# Mutating a nanobody against a Spo0E-like protein

The target is the Spo0E-like sporulation regulatory protein from Priestia koreensis.

Target sequence: MKLENYQVVRGLEDSYCMSRRELVEKIEETREHMIRLGLEEGLVSNNTIVVSQILDQLLNKLDKISLEH

Starting nanobody, numbered sequentially along the chain: QVQLVESGGGLVQAGGSLRLSCAASGYTDSIHFMGWFRQAPGKEREGVAAMRVSGDLTLYADSVKGRFTISRDKGKNTVYLQMDSLKPEDTATYYCAAMTYRYGSGISGHWGQGTQVTVSS

In silico complex, binder last:
Amino acid sequence: MKLENYQVVRGLEDSYCMSRRELVEKIEETREHMIRLGLEEGLVSNNTIVVSQILDQLLNKLDKISLEH
Amino acid sequence: QVQLVESGGGLVQAGGSLRLSCAASGYTDSIHFMGWFRQAPGKEREGVAAMRVSGDLTLYADSVKGRFTISRDKGKNTVYLQMDSLKPEDTATYYCAAMTYRYGSGISGHWGQGTQVTVSS
Repeated sequence: MKLENYQVVRGLEDSYCMSRRELVEKIEETREHMIRLGLEEGLVSNNTIVVSQILDQLLNKLDKISLEH
Repeated sequence: QVQLVESGGGLVQAGGSLRLSCAASGYTDSIHFMGWFRQAPGKEREGVAAMRVSGDLTLYADSVKGRFTISRDKGKNTVYLQMDSLKPEDTATYYCAAMTYRYGSGISGHWGQGTQVTVSS
């Protein structure tokens, strides 16, 4: 499961250049990943918490895009 | 606070079926997913099944795929676990679980008190 975490972190790095549509897609992927980690590793395991923080940052980015338009 | 109450456990012969229910109450607006975990004596608690509250995503442990089905009542905070083709190794205390998530506040885990499922050979 380390590969999936790497891909989520790498996706966050790419978000600086994403369109709104791409960002929404990444947010939904991250929500699914959070649920999968919660079931597989523990409801509030360290990896589940890390992914929730990534989700916070993606949502913050989406809010900033919305406010600029 | 979120409260979770399980019901439906019991004793059943191998090959039989049981249906577990879990009702969530309290402040439920932040529930991101609900699911089931189980713990047999001397073992660690393991995830069994989960579903996203807003959407169609369901996930299962490999050991129960094709035998267990998670579902919920639309518009209610009640989830069910239909357990078919039960095996002695399914014997465990089953716990309802909810993960809450709110932007800016993080995640929290919530657990029911558990219901016993015993599968005899």

All the structures and shifts in binding below come from computation, and none has been measured.

1. Y103R, in CDR3, makes the nanobody far more likely to bind, by the model. Tyr103 lies against the target's Asp56, Leu59 and Asn60 and hydrogen bonds to Asn60. Arginine keeps that bond, still lies along Asp56 and Leu59, and adds a hydrogen bond to the Leu59 backbone and a salt bridge with Asp63. A long, positive side chain seems well suited to this acidic stretch of helix, even though the binder's Tyr101 loses its packing against Asp56. This mutant becomes the parent sequence.

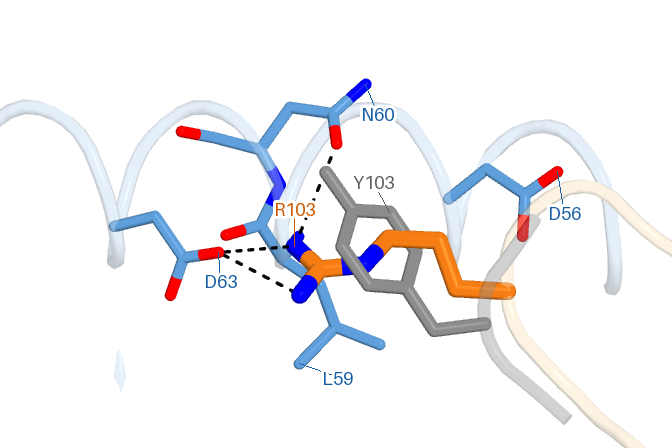
Y103R, with the old side chain in gray, the new one in orange, and target residues Asp56, Leu59, Asn60 and Asp63 in blue. Here and below, any dashes link polar atoms that lie close in one sampled model; some don't hold up in repeat predictions, and the text doesn't count them.

2. With S54G, in CDR2, the predicted chance of binding hardly moves. Neither serine nor glycine holds a lasting contact with the target, so there is little to lose by removing the side chain. The binder's Leu57 picks up a contact with target Ile35, to no evident benefit, and the parent sequence is unchanged.

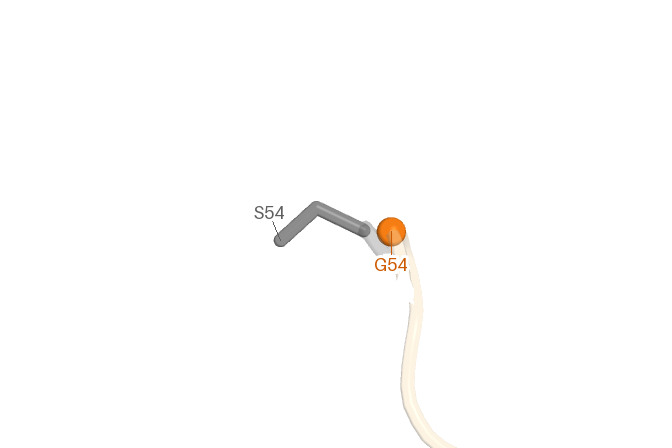
S54G, with no target residue near enough to be drawn.

3. R103Y and I107V, both in CDR3, give a mutant that the model finds much less likely to bind. Restoring tyrosine gives up the salt bridge with target Asp63 and the bond to the target's Leu59 backbone. Ile107 rests on the target's Val44, Thr48 and Ile49, while the shorter valine meets Ile49 and Ser52. Undoing the first mutation probably explains much of the drop, and the valine's own effect can't be read from this pair. Neither is kept.

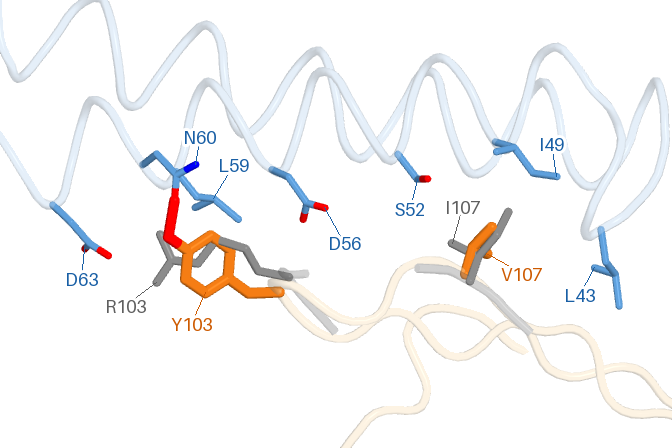
R103Y and I107V among target residues Leu43, Ile49, Ser52, Asp56, Leu59, Asn60 and Asp63.

4. R52M, in CDR2, leaves the nanobody about as likely to bind as before, by the model. Arg52 forms a salt bridge with target Glu28, but also sits close to the like charge of target Arg31. Methionine loses both the attraction and the repulsion, which may roughly cancel. It keeps the packing against Arg31 and Ile35 and adds Glu32, while the binder's Met99 gains target Thr48. The parent sequence retains arginine.

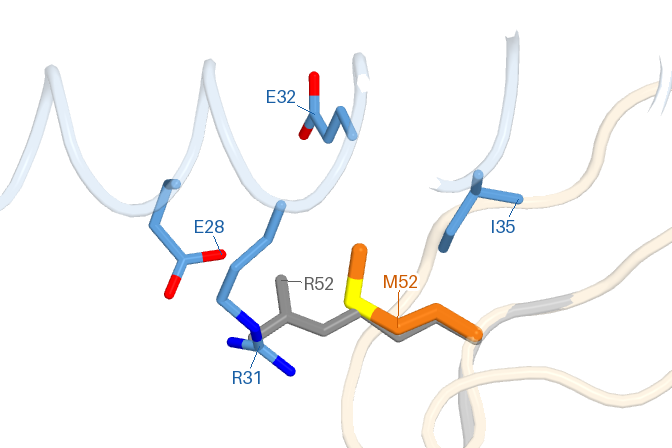
R52M beside the target's Glu28, Arg31, Glu32 and Ile35.

5. Pairing R52L with L57H in CDR2 makes binding far less likely in the model. Leu52 still meets the target's Arg31 and Ile35 without the Glu28 salt bridge, and His57 adds a hydrogen bond to Glu32, which leucine only lay against. Elsewhere, the binder's His32 loses target Ile35 and Ala50 loses target Leu39. Since methionine gave up the same salt bridge at little cost, poorer packing along the helix is a more plausible cause. The pair is discarded.

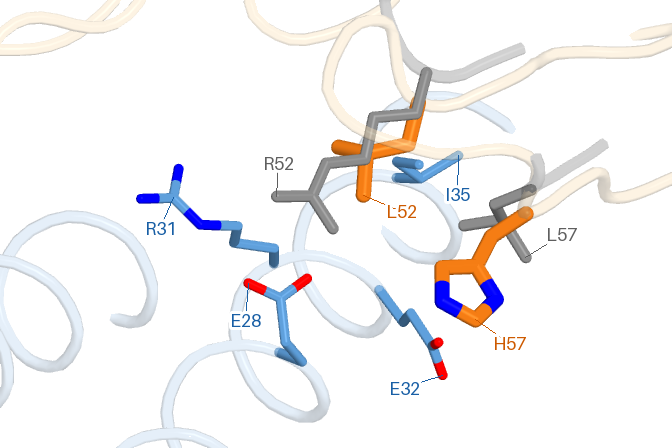
R52L and L57H with target residues Glu28, Arg31, Glu32 and Ile35.

6. The mutant carrying G104D and G109S in CDR3 is predicted to be much less likely to bind. In the parent sequence, the Gly104 backbone hydrogen bonds to target Asp56, and Gly109 just grazes Leu43 and Val44. The model can't place the mutant reliably, so its contacts are unknown. An aspartate next to Asp56 could be repelled, and either glycine may be needed for the loop's shape. Both glycines stay.

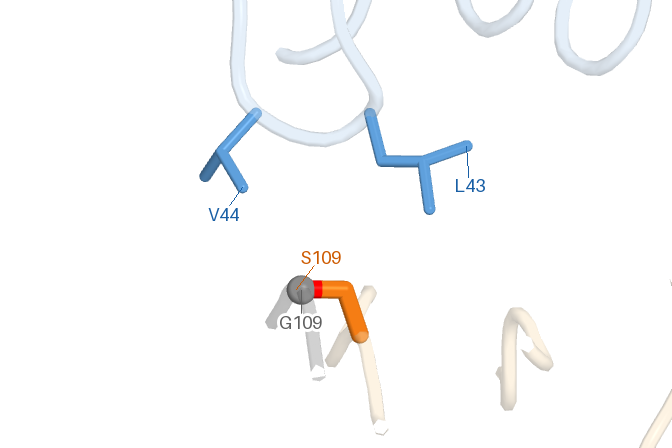
G109S near the target's Leu43 and Val44.

7. G104R with S108E, again in CDR3, is less likely to bind, by the model. Arg104 only brushes the target's Asp56 and Asn60, and the backbone hydrogen bond that glycine made is gone. Position 108 skims target Val44 as either serine or glutamate. The binder's His32 also loses its bond to the backbone of target Arg31. Mutants with either charge at 104 have now fallen short, which hints that the site prefers glycine, though each had a second mutation. This one is dropped too.

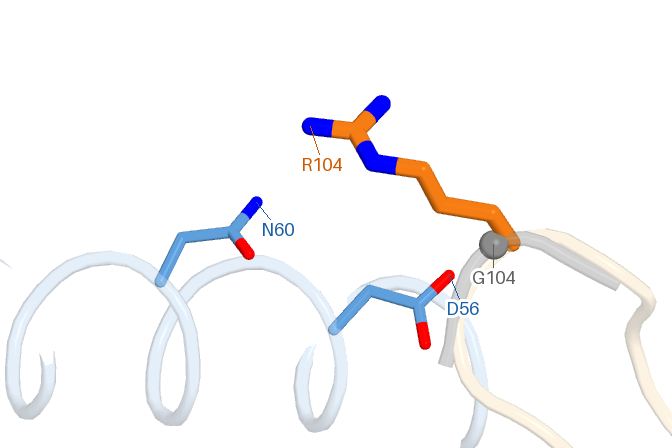
G104R next to target residues Asp56 and Asn60.

8. L59Y in CDR2 and A97K in CDR3 together leave the nanobody far less likely to bind, according to the model. The binder's Leu59 normally lies against the target's Ile35 and Arg36, and Ala97 against Leu43. No dependable arrangement emerges for the mutant. A long, charged lysine looks a poor match for a spot where a methyl group meets a leucine, and tyrosine may crowd the helix, but their effects can't be separated. The parent sequence stands.

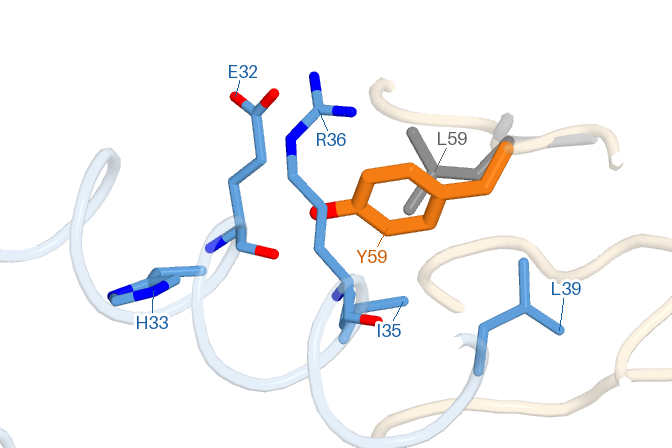
L59Y, with the mutant laid onto the earlier design's pose, near target residues Glu32, His33, Ile35, Arg36 and Leu39.

9. A50R and L59S, both in CDR2, sharply lower the modelled likelihood of binding. Arg50 keeps alanine's contact with target Leu39 and adds a hydrogen bond to its backbone, but Ser59 lets go of Ile35 and Arg36. The neighbors rearrange: the binder's Phe33 trades Ile35 for Leu39, Leu57 gains Leu39 as Phe37 loses it, Arg52 forms a salt bridge with Glu32, and His32 loses its bond to Arg31. The new polar contacts apparently don't make up for the disturbed hydrophobic fit, and neither mutation is kept.

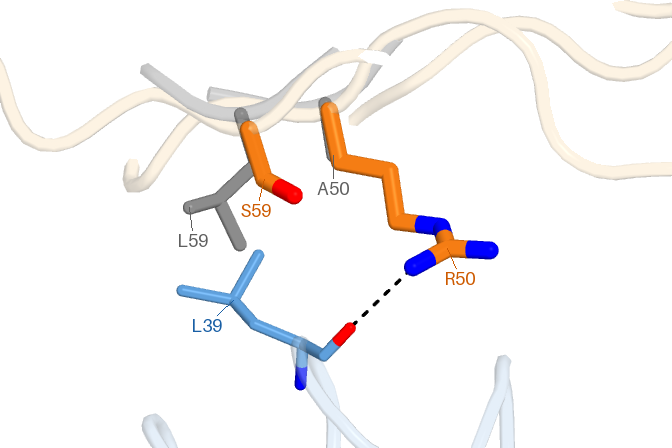
A50R and L59S by target Leu39, with the old binder laid onto the new pose.

10. R52M combined with I107V is more likely to bind, by the model. Met52 again swaps arginine's mixed charge interactions for packing against the target's Arg31, Glu32 and Ile35. Val107 holds Val44 and Thr48 but loses Ile49, while the binder's Met99 gains Thr48 and His32 loses Ile35. Because R52M alone made little difference, the valine seems to contribute, at least alongside methionine, though the contacts don't show why. Both mutations enter the parent sequence.

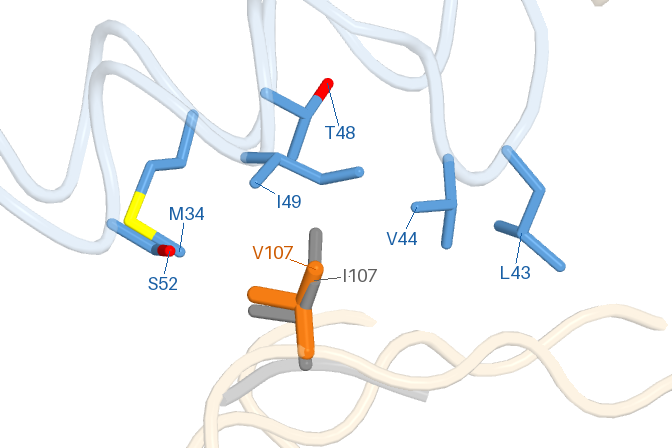
I107V among the target's Met34, Leu43, Val44, Thr48, Ile49 and Ser52.

11. With M52N in CDR2 and G109V in CDR3, binding becomes much less likely in the prediction. The model settles on no clear placement for this mutant. Asparagine is shorter and more polar than methionine and may not cover the target's Arg31, Glu32 and Ile35. Valine puts a branched side chain where glycine only skirted Leu43 and Val44, possibly straining the loop. Either could be responsible, and both are left out.

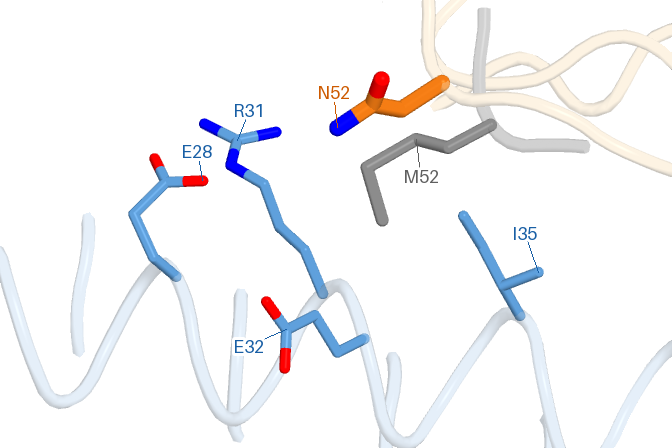
M52N with target residues Glu28, Arg31, Glu32 and Ile35.

12. F33L in CDR1 plus L59N in CDR2 is far less likely to bind, by the model. Phe33 spans the target's Ile35, Gly38 and Leu43, whereas leucine reaches only Ile35. Asn59 leaves Ile35 and Arg36 for Leu39. The binder's His32 also comes away from target Arg31, and Met52 from Glu32. Both mutations remove hydrophobic surface from the same helix, a plausible reason for the decline. The parent sequence is unaltered.

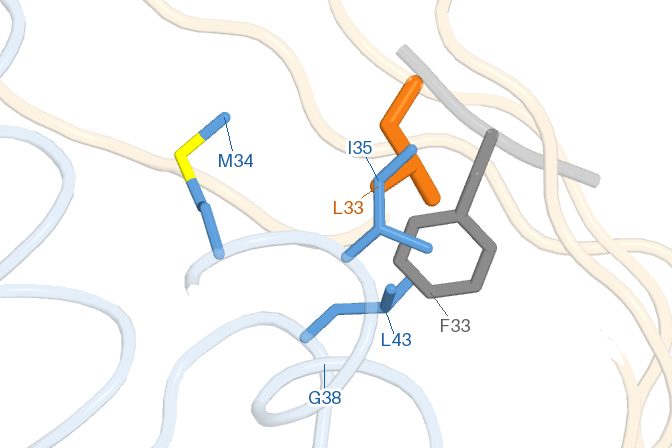
F33L facing the target's Met34, Ile35, Gly38 and Leu43.

13. The model rates F33I in CDR1 with G109I in CDR3 as much less likely to bind. Locally the contacts look fine: Ile33 keeps phenylalanine's partners and adds target Leu39, and Ile109 now presses against Leu43 and Val44. However, the binder's His32 loses its hydrogen bond to target Arg31 and its packing against Arg31 and Met34. The branched side chains may shift the loops enough to pull CDR1 off this part of the helix. Neither is carried forward.

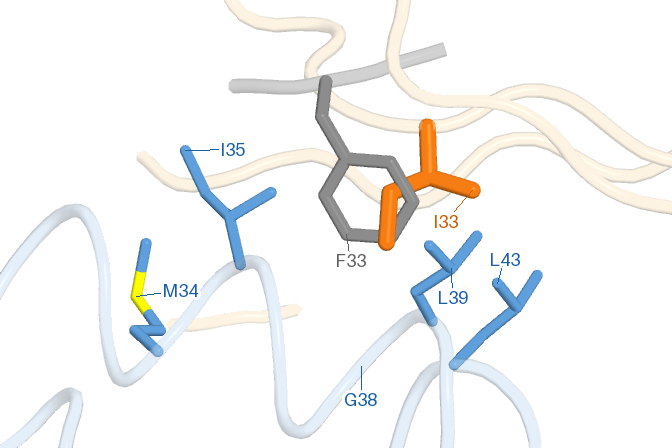
F33I with target residues Met34, Ile35, Gly38, Leu39 and Leu43.

14. A98V and R103S, both in CDR3, make a mutant far less likely to bind, by the model. Its position on the target is too uncertain for contacts to be read. Serine is uncharged and too short to replace arginine's salt bridge with target Asp63, so a loss fits the earlier results at 103. Ala98 has only a glancing contact with target Leu43, and what valine does there is unresolved. The parent sequence keeps both residues.

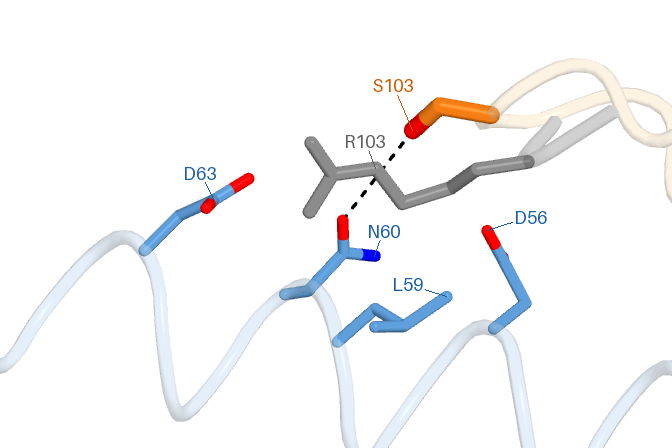
R103S beside the target's Asp56, Leu59, Asn60 and Asp63.

15. A50L in CDR2 with M99Q in CDR3 comes out of the model as more likely to bind. Leu50 keeps alanine's contacts with the target's Ile35 and Leu39 and extends over Gly38, which the binder's Phe33 gives up. Gln99 exchanges methionine's packing against Leu43 and Thr48 for a hydrogen bond to the Leu43 backbone. The binder's Phe37 also gains target Gly42, and Val107 gains Ser52. Filling the space above a helix glycine and bonding to an exposed loop backbone could both help, so the credit goes to the pair, which joins the parent sequence.

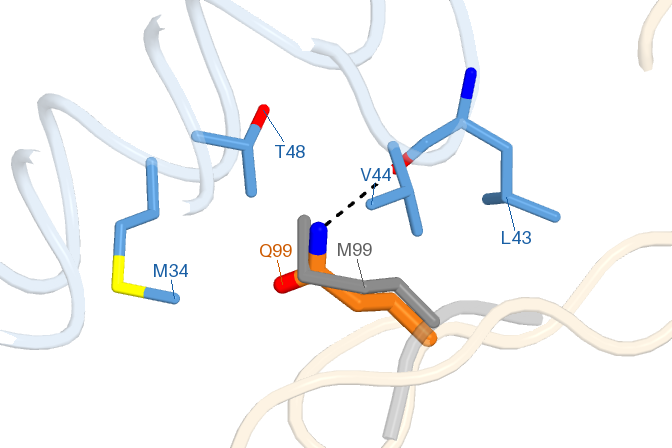
M99Q near target residues Met34, Leu43, Val44 and Thr48.

16. R103P and S108P in CDR3 leave the nanobody much less likely to bind, by the model. No trustworthy bound structure results. Proline can't supply arginine's salt bridge with target Asp63 or its hydrogen bond to the target's Leu59 backbone. Ser108 hardly meets target Val44, so any harm there would more probably come from proline constraining the loop. The mutant is set aside.

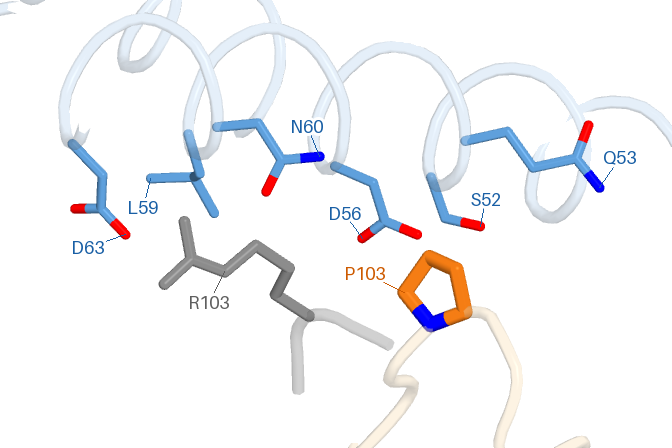
R103P, with the mutant laid onto the earlier design's pose, near target residues Ser52, Gln53, Asp56, Leu59, Asn60 and Asp63.

17. H32D in CDR1 together with R103P is predicted to be less likely to bind. Asp32 forms a salt bridge with target Arg31, but gives up histidine's backbone hydrogen bond and its packing against Arg31 and Met34. Pro103 retains only target Leu59, and the binder's Met52 loses Glu32. The drop is milder than in the previous mutant, suggesting that Pro108 did additional harm or that Asp32 partly compensates. Neither mutation is adopted.

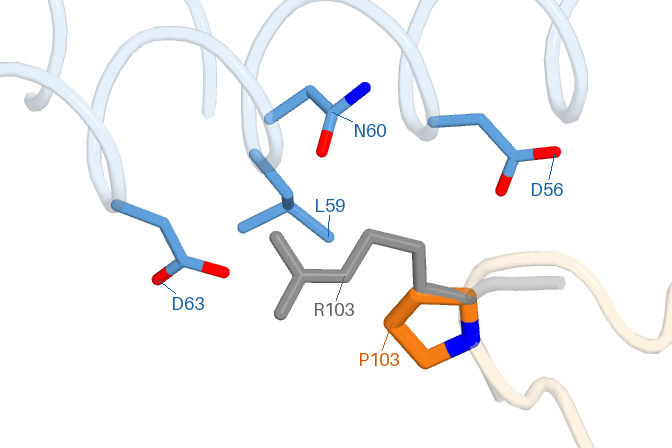
R103P with the target's Asp56, Leu59, Asn60 and Asp63.

18. Restoring two starting CDR2 residues with L50A and M52R makes binding less likely, by the model. Ala50 reaches only target Leu39, losing Ile35 and Gly38. Arg52 recovers the Glu28 salt bridge along with the unfavorable closeness to Arg31. The binder's His32 regains Ile35, Phe33 regains Gly38, and Phe37 moves from Gly42 to Leu39. Arginine and methionine were about equal when compared alone, so the result points tentatively to the value of Leu50. The parent sequence keeps Leu50 and Met52.

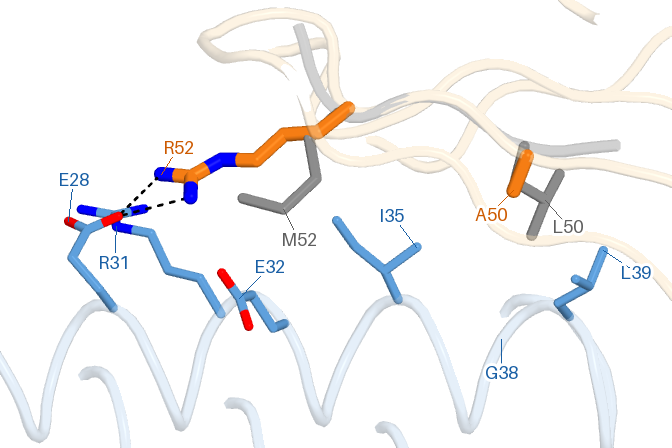
M52R and L50A among target residues Glu28, Arg31, Glu32, Ile35, Gly38 and Leu39.

19. M51F and S54D, in CDR2, leave the modelled likelihood of binding essentially level. Position 51 only grazes target Ile35 with either side chain, and Asp54 stays at the fringe of target Arg31 without forming a salt bridge. The binder's Leu57 gains Ile35, again with no evident benefit. Both positions seem too peripheral to matter much, and the parent sequence is retained.

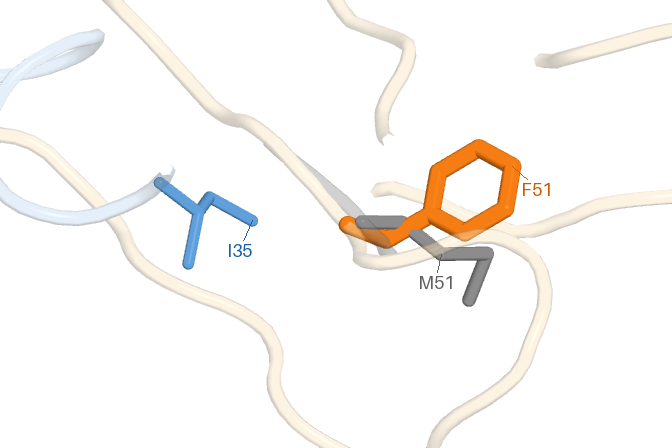
M51F near the target's Ile35.

The best design carries A50L, R52M, M99Q, Y103R and I107V. By the model it is far more likely to bind than the starting nanobody, and its interface is predicted with confidence.

Final sequence: QVQLVESGGGLVQAGGSLRLSCAASGYTDSIHFMGWFRQAPGKEREGVALMMVSGDLTLYADSVKGRFTISRDKGKNTVYLQMDSLKPEDTATYYCAAQTYRRGSGVSGHWGQGTQVTVSS

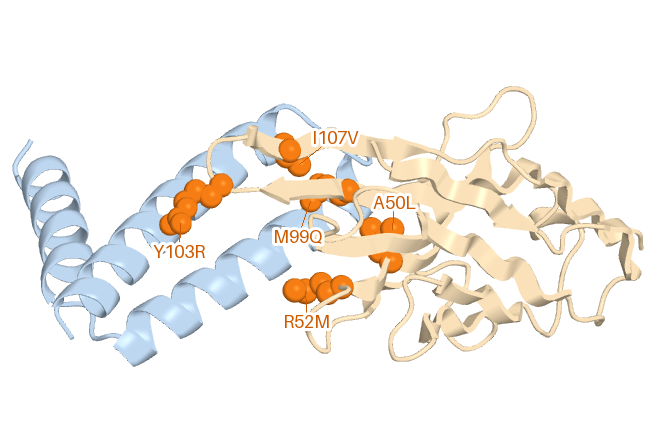
The whole final complex, with the target in pale blue, the binder in pale orange, and side chains that differ from the start as orange spheres.

For this target, the predictions most clearly favor a long, positive side chain at binder position 103, where arginine lies along the target's Asp56 and Leu59 and pairs with Asp63. Beside it, Tyr101 hydrogen bonds to Asp56 and covers Met34, Ser52, Leu55 and Leu59, although no mutant tests it.

Along the target helix from Arg31 to Leu39, they favor mostly hydrophobic cover from the binder's Phe33, Leu50, Met52, Leu57 and Leu59, with His32 bonded to the Arg31 backbone. Around the target's Leu43 loop, Phe37, Ala97 and Trp111 provide nonpolar contact and Gln99 a hydrogen bond to the backbone, while the compact Val107 sits against Val44, Thr48, Ile49 and Ser52. Binder positions 51 and 54 appear tolerant.

The predictions argue against replacing Arg103, Phe33 or the binder's Leu59, putting a charge at 97, or adding side chains at Gly104 and Gly109. Apart from Arg103, those cautions rest only on paired mutations. They also suggest that a new hydrogen bond or salt bridge is a poor trade when it disturbs the packing along the target's Ile35 helix.